The target is a bacterial DUF86 domain-containing protein.

Target sequence: MPRDFKEYLVDILQTARSIQNFVSDMTYDDFIADEKTVFAVIQGFEIIGEAAKNIPKDITDIYPEIDWSAMSKMRDLLIHHYFGIQHSIIWETIKKRIPLLIEKLPEILKDYGSE

Starting minibinder sequence: SEAEAATAYLAKKLDDLEGWNLFLDGLLVLEKEGKAGIEKLRALKKALVDHYDDEKIKKAARIVFDDLIKQAKQ

In silico complex, binder last:
Amino acid sequence: MPRDFKEYLVDILQTARSIQNFVSDMTYDDFIADEKTVFAVIQGFEIIGEAAKNIPKDITDIYPEIDWSAMSKMRDLLIHHYFGIQHSIIWETIKKRIPLLIEKLPEILKDYGSE
Amino acid sequence: SEAEAATAYLAKKLDDLEGWNLFLDGLLVLEKEGKAGIEKLRALKKALVDHYDDEKIKKAARIVFDDLIKQAKQ
Repeated sequence: MPRDFKEYLVDILQTARSIQNFVSDMTYDDFIADEKTVFAVIQGFEIIGEAAKNIPKDITDIYPEIDWSAMSKMRDLLIHHYFGIQHSIIWETIKKRIPLLIEKLPEILKDYGSE
Repeated sequence: SEAEAATAYLAKKLDDLEGWNLFLDGLLVLEKEGKAGIEKLRALKKALVDHYDDEKIKKAARIVFDDLIKQAKQ
């Protein structure tokens, strides 16, 4: 049974908030030294990327400011090479992409959930 | 290494969606295709370099993609 796309959006939002919380008040050096946090973030990106693959094109086309394809690509990279991926790539994704998701996804959910 | 520093620089400087996706595509081609992906990596290198006017970004893109191609040949 396919899940409602709003459930996938909620999964992305909740996971993005968790990632931001995990790294709050960390520098890059703090992040790469904290194996538990690195592992949790990688798992979070895998959840986000899988959920993003399930968002219908109708929705992704009208919210192009969110990079839906990059989320999927990041998951694919992490599945194939998660111990070998350079942590700076993960860190910059956190810093540049996670805040946008936290800002924009509630707006999308409100547009579809208020009905 | 030089390739690692260039990778970090690109990750920090690539703010636009198209450039970021070209960068990730290069990483994925290496991972999924290896040696069979060398021509794709050359095309992605050209696309990424041509997408920017900034010479520092161009230089980092060349370093990163030349390293990806070197790894693919191994």

Every structure and binding verdict here comes from computation, not experiment.

Problem. In the binder's second helix, Leu28 rests against target Lys73, Asp76 and Leu77, Glu31 hydrogen-bonds to target His81, and Lys32 forms a salt bridge with target Asp76. Predict how Leu28Tyr + Glu31Val + Lys32Ala shifts affinity relative to the starting design, the current parent.

Solution. Downward; predicted affinity drops sharply, and no reliable bound structure emerges. Added bulk and lost polar contacts may both contribute.

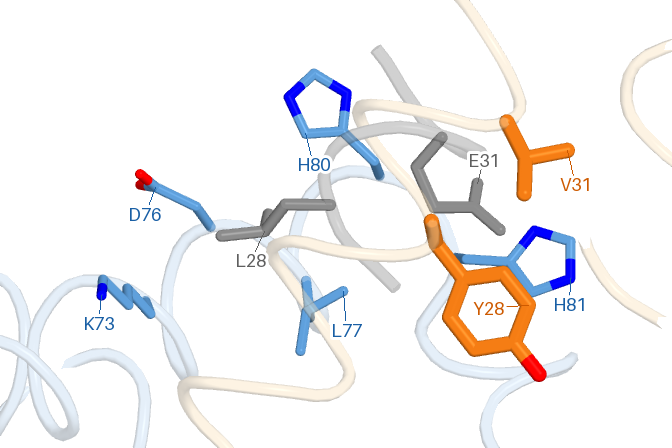
Leu28Tyr + Glu31Val overlaid on the parent's pose near target Lys73, Asp76, Leu77 and His81, with old side chains gray, new ones orange and target residues blue. Each close-up shows one of several predicted models, with close polar atoms joined by dashes; some don't hold up in repeat predictions, and the text doesn't count them.

Problem. Binder Asp15 and Asp25 form salt bridges with target Lys96 and Lys73, respectively, while Asp16 grazes target Arg97. Would Asp15Glu + Asp16Asn + Asp25Glu outcompete the parent?

Solution. No, it is predicted to lose. The glutamates still touch the lysines, but the salt bridges disappear, suggesting that side-chain length matters as well as charge.

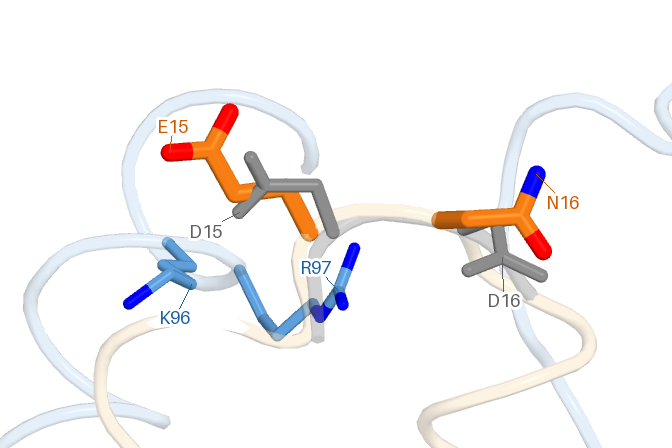
Asp15Glu + Asp16Asn beside target Lys96 and Arg97.

Problem. Asp16Ser + Lys32Glu alters a binder loop residue skimming target Arg97 and the partner of target Asp76. Does binding improve on the parent's?

Solution. No, predicted binding is on a par. Ser16 makes no lasting contact, Glu32 faces the like-charged target Asp76, and binder Asp15 loses its salt bridge. The contacts do not explain this tolerance.

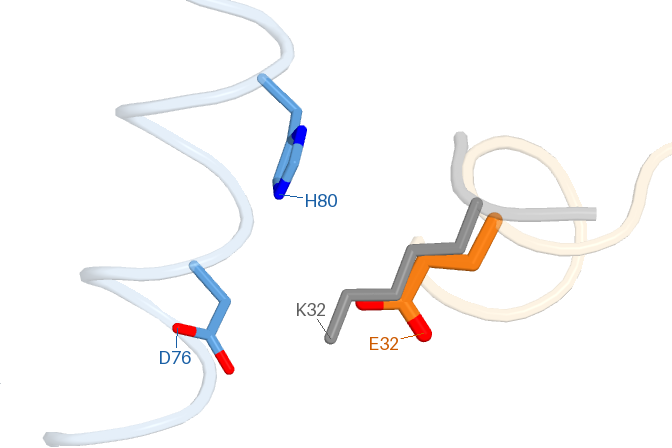
Lys32Glu beside target Asp76 and His80.

Problem. Binder Glu4 has a backbone hydrogen bond with target Gln86, Leu14 brushes target Lys96 and Arg97, and Asp15 pairs with that lysine. Is it true that Glu4Phe + Leu14Met + Asp15Leu leaves binding unaffected?

Solution. No, computed binding falls steeply, with no dependable placement. Replacing acids with greasy side chains may suit these polar partners poorly.

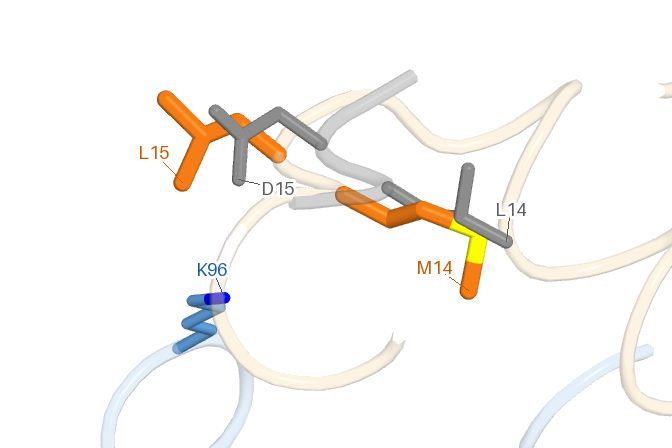
Leu14Met + Asp15Leu near target Lys96.

Problem. Binder Leu27 lies against target Leu77. Which way does Leu27Ala shift affinity?

Solution. Downward; affinity is expected to drop. Ala27 still reaches target Leu77 but probably buries less of it, and binder Glu4 loses its backbone hydrogen bond with target Gln86.

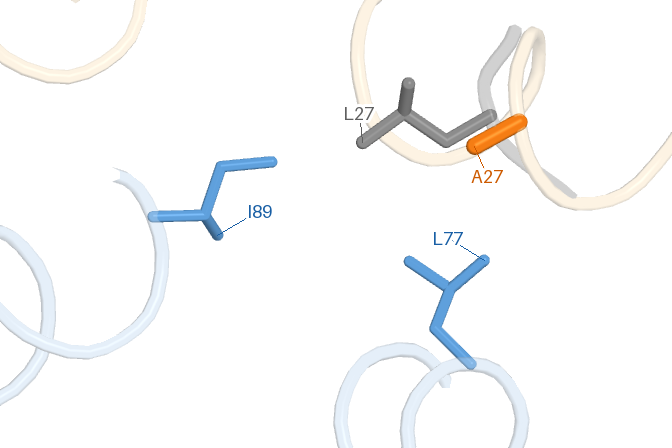
Leu27Ala with target Leu77 and Ile89.

Problem. Binder Glu31 leans on and hydrogen-bonds to target His81, while Gln71, in the binder's fourth helix, has no stable target contact. Would Glu31Lys + Gln71Arg outcompete the parent?

Solution. Yes, it is predicted to, and it becomes the parent. Lys31 touches target Leu77 and hydrogen-bonds to the backbone of target Asp76, Leu77 and Ile79, while binder Glu4 settles against target Gln86. Arg71 stays unengaged, so Lys31 is the likelier contributor, its ammonium group suiting backbone carbonyls, though neither edit is tested alone.

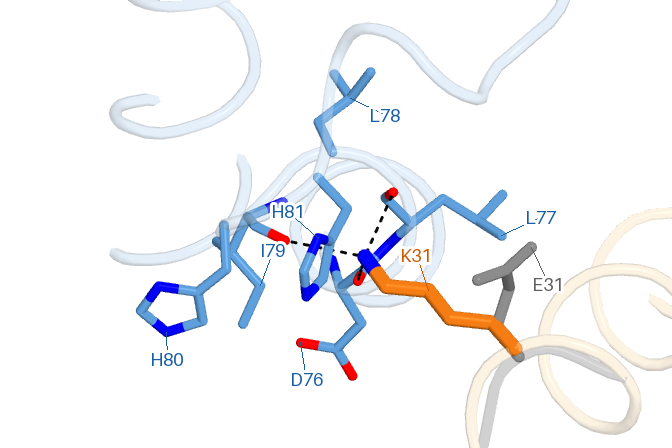
Glu31Lys beside target residues Asp76 through His81.

Problem. Leu27Met replaces a binder leucine touching target Leu77. Compared with the parent, has binding improved?

Solution. No, modelled binding is level, and the parent stays. Met27 reaches target Leu77 and Ile89, and binder Leu24 now meets target Leu77 too. Leucine apparently supplies enough nonpolar surface already.

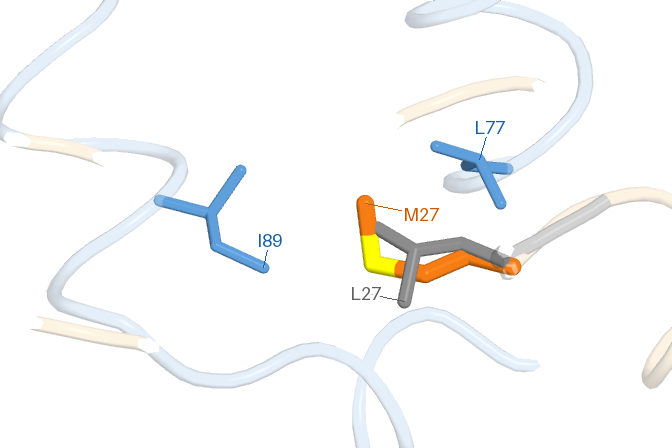
Leu27Met with target Leu77 and Ile89.

Problem. Binder Lys31 bonds to the target backbone at Asp76, Leu77 and Ile79. Is it true that Lys31Tyr leaves binding unaffected?

Solution. No, predicted binding drops greatly, and the mutant cannot be placed reliably. A rigid, neutral ring presumably cannot reproduce lysine's hydrogen bonds.

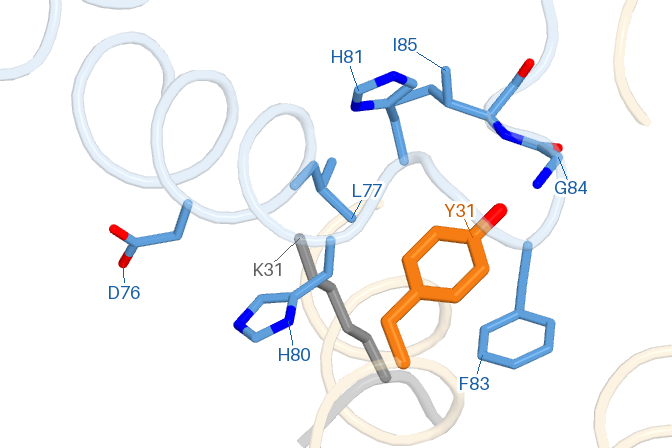
Lys31Tyr near target Asp76, Leu77, His81 and Phe83.

Problem. Binder Leu14 has a backbone hydrogen bond with target Arg97, Leu24 covers target Ala70 and Lys73, and Leu28 meets target Lys73, Asp76 and Leu77. Predict how Leu14Phe + Leu24Asn + Leu28Met shifts affinity.

Solution. Far downward, by prediction, with no trustworthy complex. Polar Asn24 may spoil the central nonpolar packing, but its effect is not isolated.

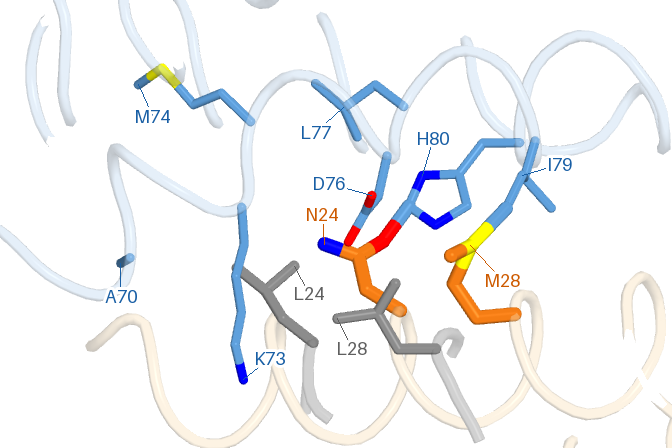
Leu24Asn + Leu28Met near target Ala70, Lys73, Asp76 and Leu77.

Problem. Binder Trp20 lies on target Arg97, and Asn21 hydrogen-bonds to target Asp67, Ser69 and Lys73. Would Trp20Tyr + Asn21Asp outcompete the parent?

Solution. No, it is expected to lose. Tyr20 adds contact with target Ala70 and a hydrogen bond to target Thr93. Asp21 keeps target Ser69 and forms a salt bridge with target Lys73, but sits near target Asp67, where repulsion may outweigh these gains.

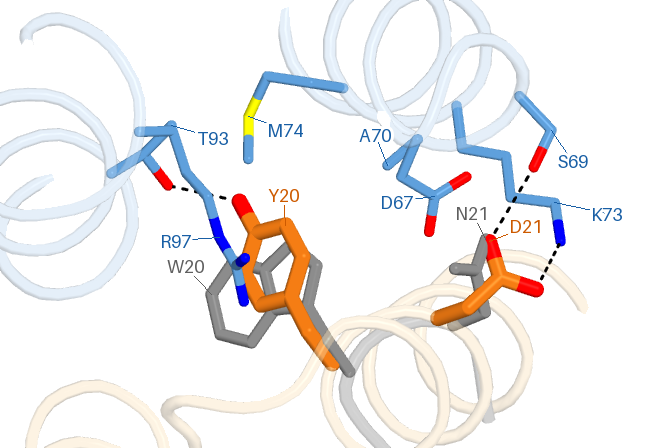
Trp20Tyr + Asn21Asp among target Asp67, Ser69, Lys73, Thr93 and Arg97.

Problem. Binder Leu14 bonds through backbone to target Arg97, Phe23 touches target Ile89, and Lys31 holds the target backbone around Leu77. Does Leu14Trp + Phe23Ile + Lys31Ser improve on the parent's binding?

Solution. No, predicted binding declines severely. Trp14 lies against target Lys96 and Arg97, but Ile23 disengages and Ser31 trades the backbone bonds for contact with target Phe83. Binder Asp15 loses its salt bridge, and Trp20 shifts from target Arg97 to Ile89. The losses probably compound.

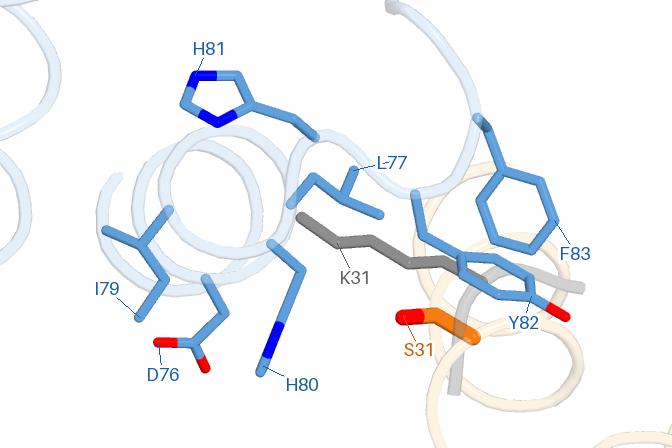
Lys31Ser near target Asp76, Leu77, Ile79 and Phe83.

Problem. Binder Lys12, in the first helix, touches target Glu92 and has a backbone hydrogen bond with target Lys96. Is it true that Lys12Tyr leaves binding unaffected?

Solution. Yes, computed binding is essentially unaffected, so the parent stays. Tyr12 keeps the same contacts, which seem not to need a positive charge.

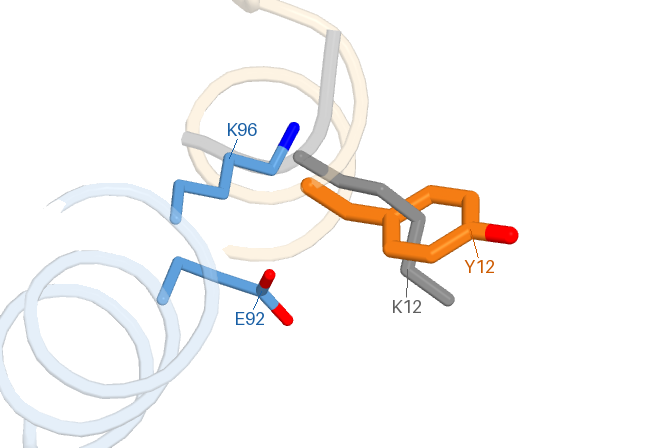
Lys12Tyr beside target Glu92 and Lys96.

Problem. Binder Leu17, early in the second helix, rests on target Asp67. Predict how Leu17Ala shifts affinity.

Solution. Upward; predicted affinity rises, and this mutant becomes the parent. Ala17 hardly reaches target Asp67, which may be better off without a bulky, greasy neighbour shielding its charge from water.

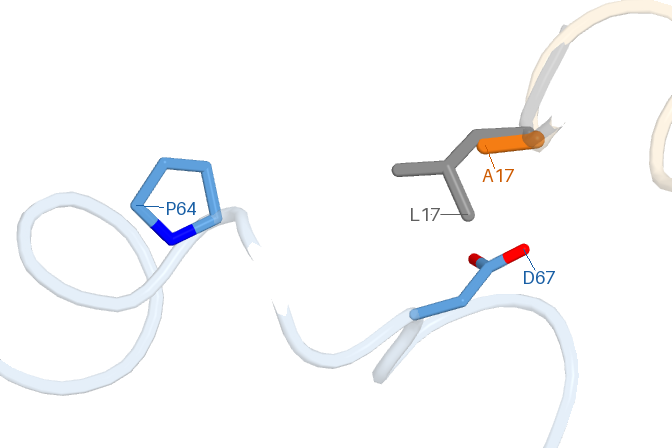
Leu17Ala near target Pro64 and Asp67.

Problem. Binder Glu4 engages target Gln86, Ala11 nestles against target Ile89 and Glu92, and Asp25 pairs with target Lys73. Would Glu4Asp + Ala11Leu + Asp25Glu outcompete the parent?

Solution. No, it is predicted to lose badly, and its position is uncertain. Leu11 may overfill a tight space, though Asp25Glu also appeared in an earlier losing mutant.

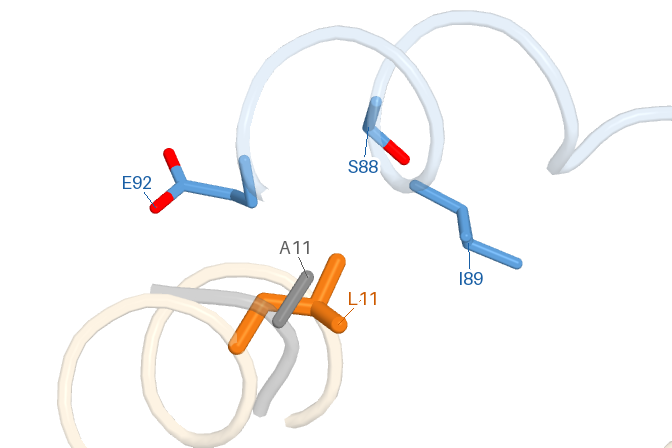
Ala11Leu beside target Ser88, Ile89 and Glu92.

Problem. Binder Lys12 contacts target Glu92 and Lys96, Lys13 skims the latter, and Leu27 meets target Leu77. Compared with the parent, does Lys12Leu + Lys13Phe + Leu27Asn bind better?

Solution. No, modelled binding declines greatly. The edited positions keep their partners, so contacts explain little. Polar Asn27 against target Leu77 is one suspect, consistent with the cost of removing nonpolar surface in Leu27Ala.

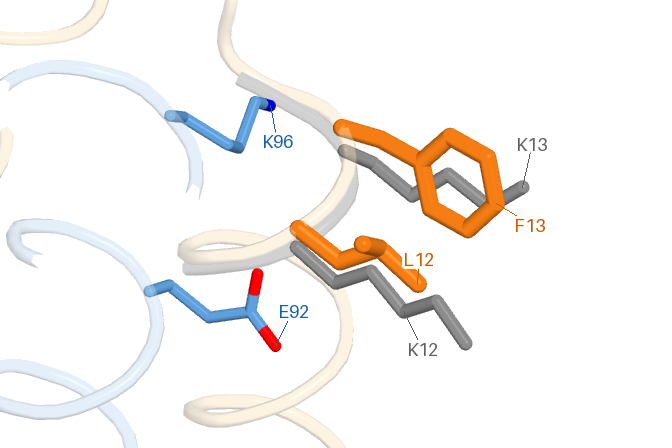
Lys12Leu + Lys13Phe near target Glu92 and Lys96.

Problem. Binder Lys12 contacts target Glu92 and Lys96, Asn21 bonds to target Asp67, Ser69 and Lys73, and Leu28 adjoins target Lys73, Asp76 and Leu77. Is binding unaffected by Lys12Val + Asn21Gln + Leu28Phe?

Solution. No, predicted binding plunges, leaving no credible bound arrangement. The longer Gln21 might misalign the hydrogen bonds, and Phe28 might crowd its site.

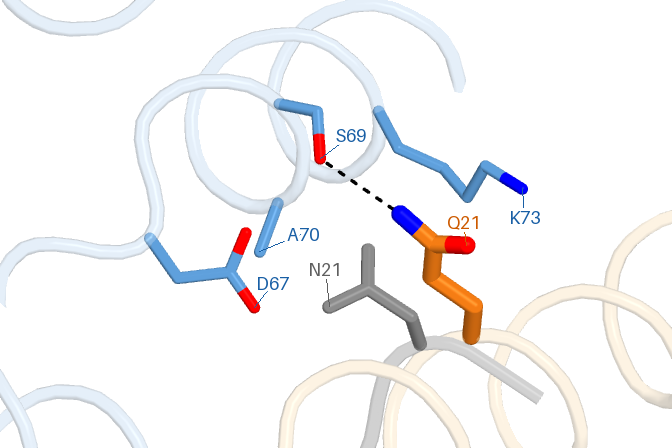
Asn21Gln among target Asp67, Ser69, Ala70 and Lys73.

Problem. Binder Lys12 contacts target Glu92 and Lys96, Leu14 bonds through backbone to target Arg97, and Ala17 grazes target Asp67. Which way does Lys12Tyr + Leu14Met + Ala17Asn shift affinity?

Solution. Upward; affinity is expected to rise, making this the parent. Asn17 rests on target Asp67 and hydrogen-bonds to target Arg97 and the backbone of target Pro64. Tyr12 keeps the old contacts, Met14's backbone bond goes to target Lys96, and binder Trp20 gains target Ile89. A small amide plausibly suits this polar patch, but the credit cannot be divided.

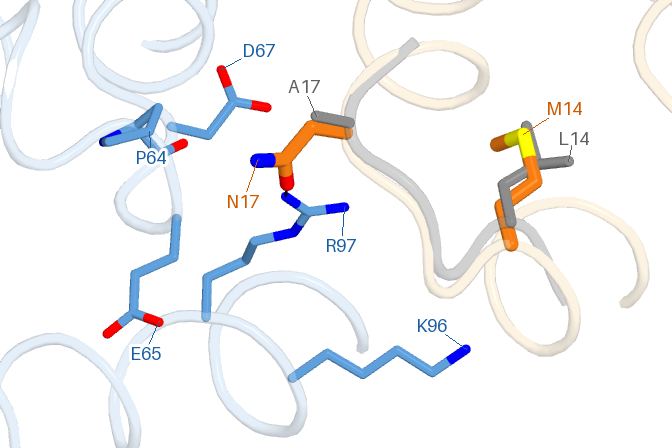
Leu14Met + Ala17Asn near target Pro64, Asp67, Lys96 and Arg97.

Problem. Binder Tyr12 contacts target Glu92 and Lys96, Leu27 touches target Leu77, and Lys31 holds the target backbone while touching target Leu77 and Tyr82. Would Tyr12Lys + Leu27His + Lys31Tyr outcompete the parent?

Solution. No, it is predicted to lose. Lys12 keeps the same partners and His27 reaches target Leu77 and Ile89, while Tyr31 only leans on target His81. Losing lysine's backbone bonds is again a likely cost.

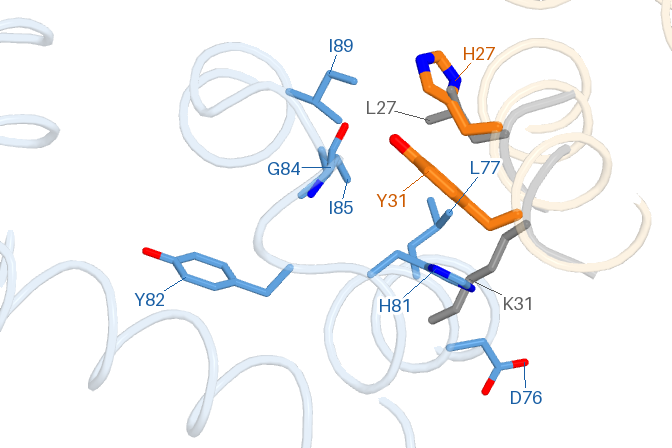
Leu27His + Lys31Tyr near target Leu77, His81, Tyr82 and Ile89.

Problem. Binder Leu28 sits against target Lys73, Asp76 and Leu77. Does Leu28Trp improve on the parent's binding?

Solution. No, predicted binding declines drastically, with no convincing complex. Tryptophan is probably too large. Mutants carrying tyrosine, phenylalanine or methionine here also fare badly, albeit alongside other edits, so leucine's shape may matter too.

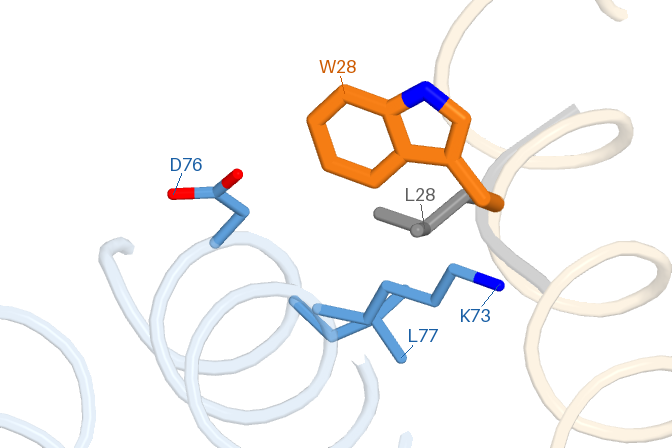
Leu28Trp beside target Lys73, Asp76 and Leu77.

The best design carries Lys12Tyr + Leu14Met + Leu17Asn + Glu31Lys + Gln71Arg and is predicted to bind far better than the start, with a confidently modelled interface.

Final sequence: SEAEAATAYLAYKMDDNEGWNLFLDGLLVLKKEGKAGIEKLRALKKALVDHYDDEKIKKAARIVFDDLIKRAKQ

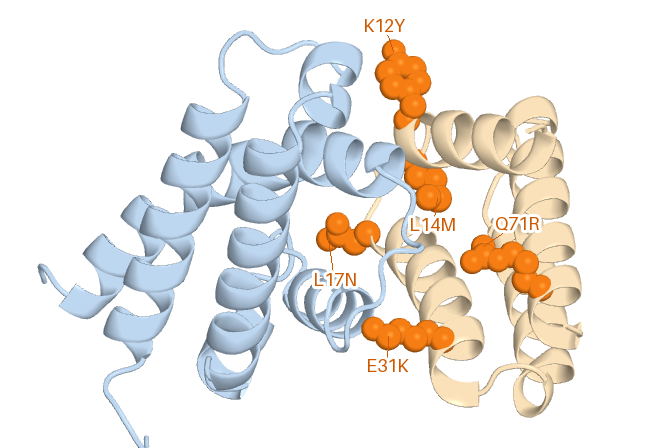
The final complex, with the target pale blue, the binder pale orange and side chains that differ from the start as orange spheres.

Against this target, the predictions favor a second helix with a nonpolar core and polar flanks. Binder Trp20 and Phe23 cover target Ile89, with Trp20 also on target Arg97, while Leu24, Leu27 and Leu28 line the target from Ala70 to Leu77. On one flank, binder Lys31 bonds to the target backbone. On the other, small neutral amides at binder positions 17 and 21 suit the patch around target Asp67. The best design also keeps a small Ala11 and salt bridges from Asp15, Asp25 and Lys32, though those from Asp15 and Lys32 appear dispensable. Binder position 12 accepts lysine or tyrosine, and position 27 leucine or methionine.

The predictions disfavor alanine at binder position 27, tryptophan at 28, tyrosine at 31 and leucine at 17. Combined edits warn, less firmly, against bulk at 11, an acid or longer amide at 21, polar residues at 24 or 27, and lengthened acids at 15 and 25.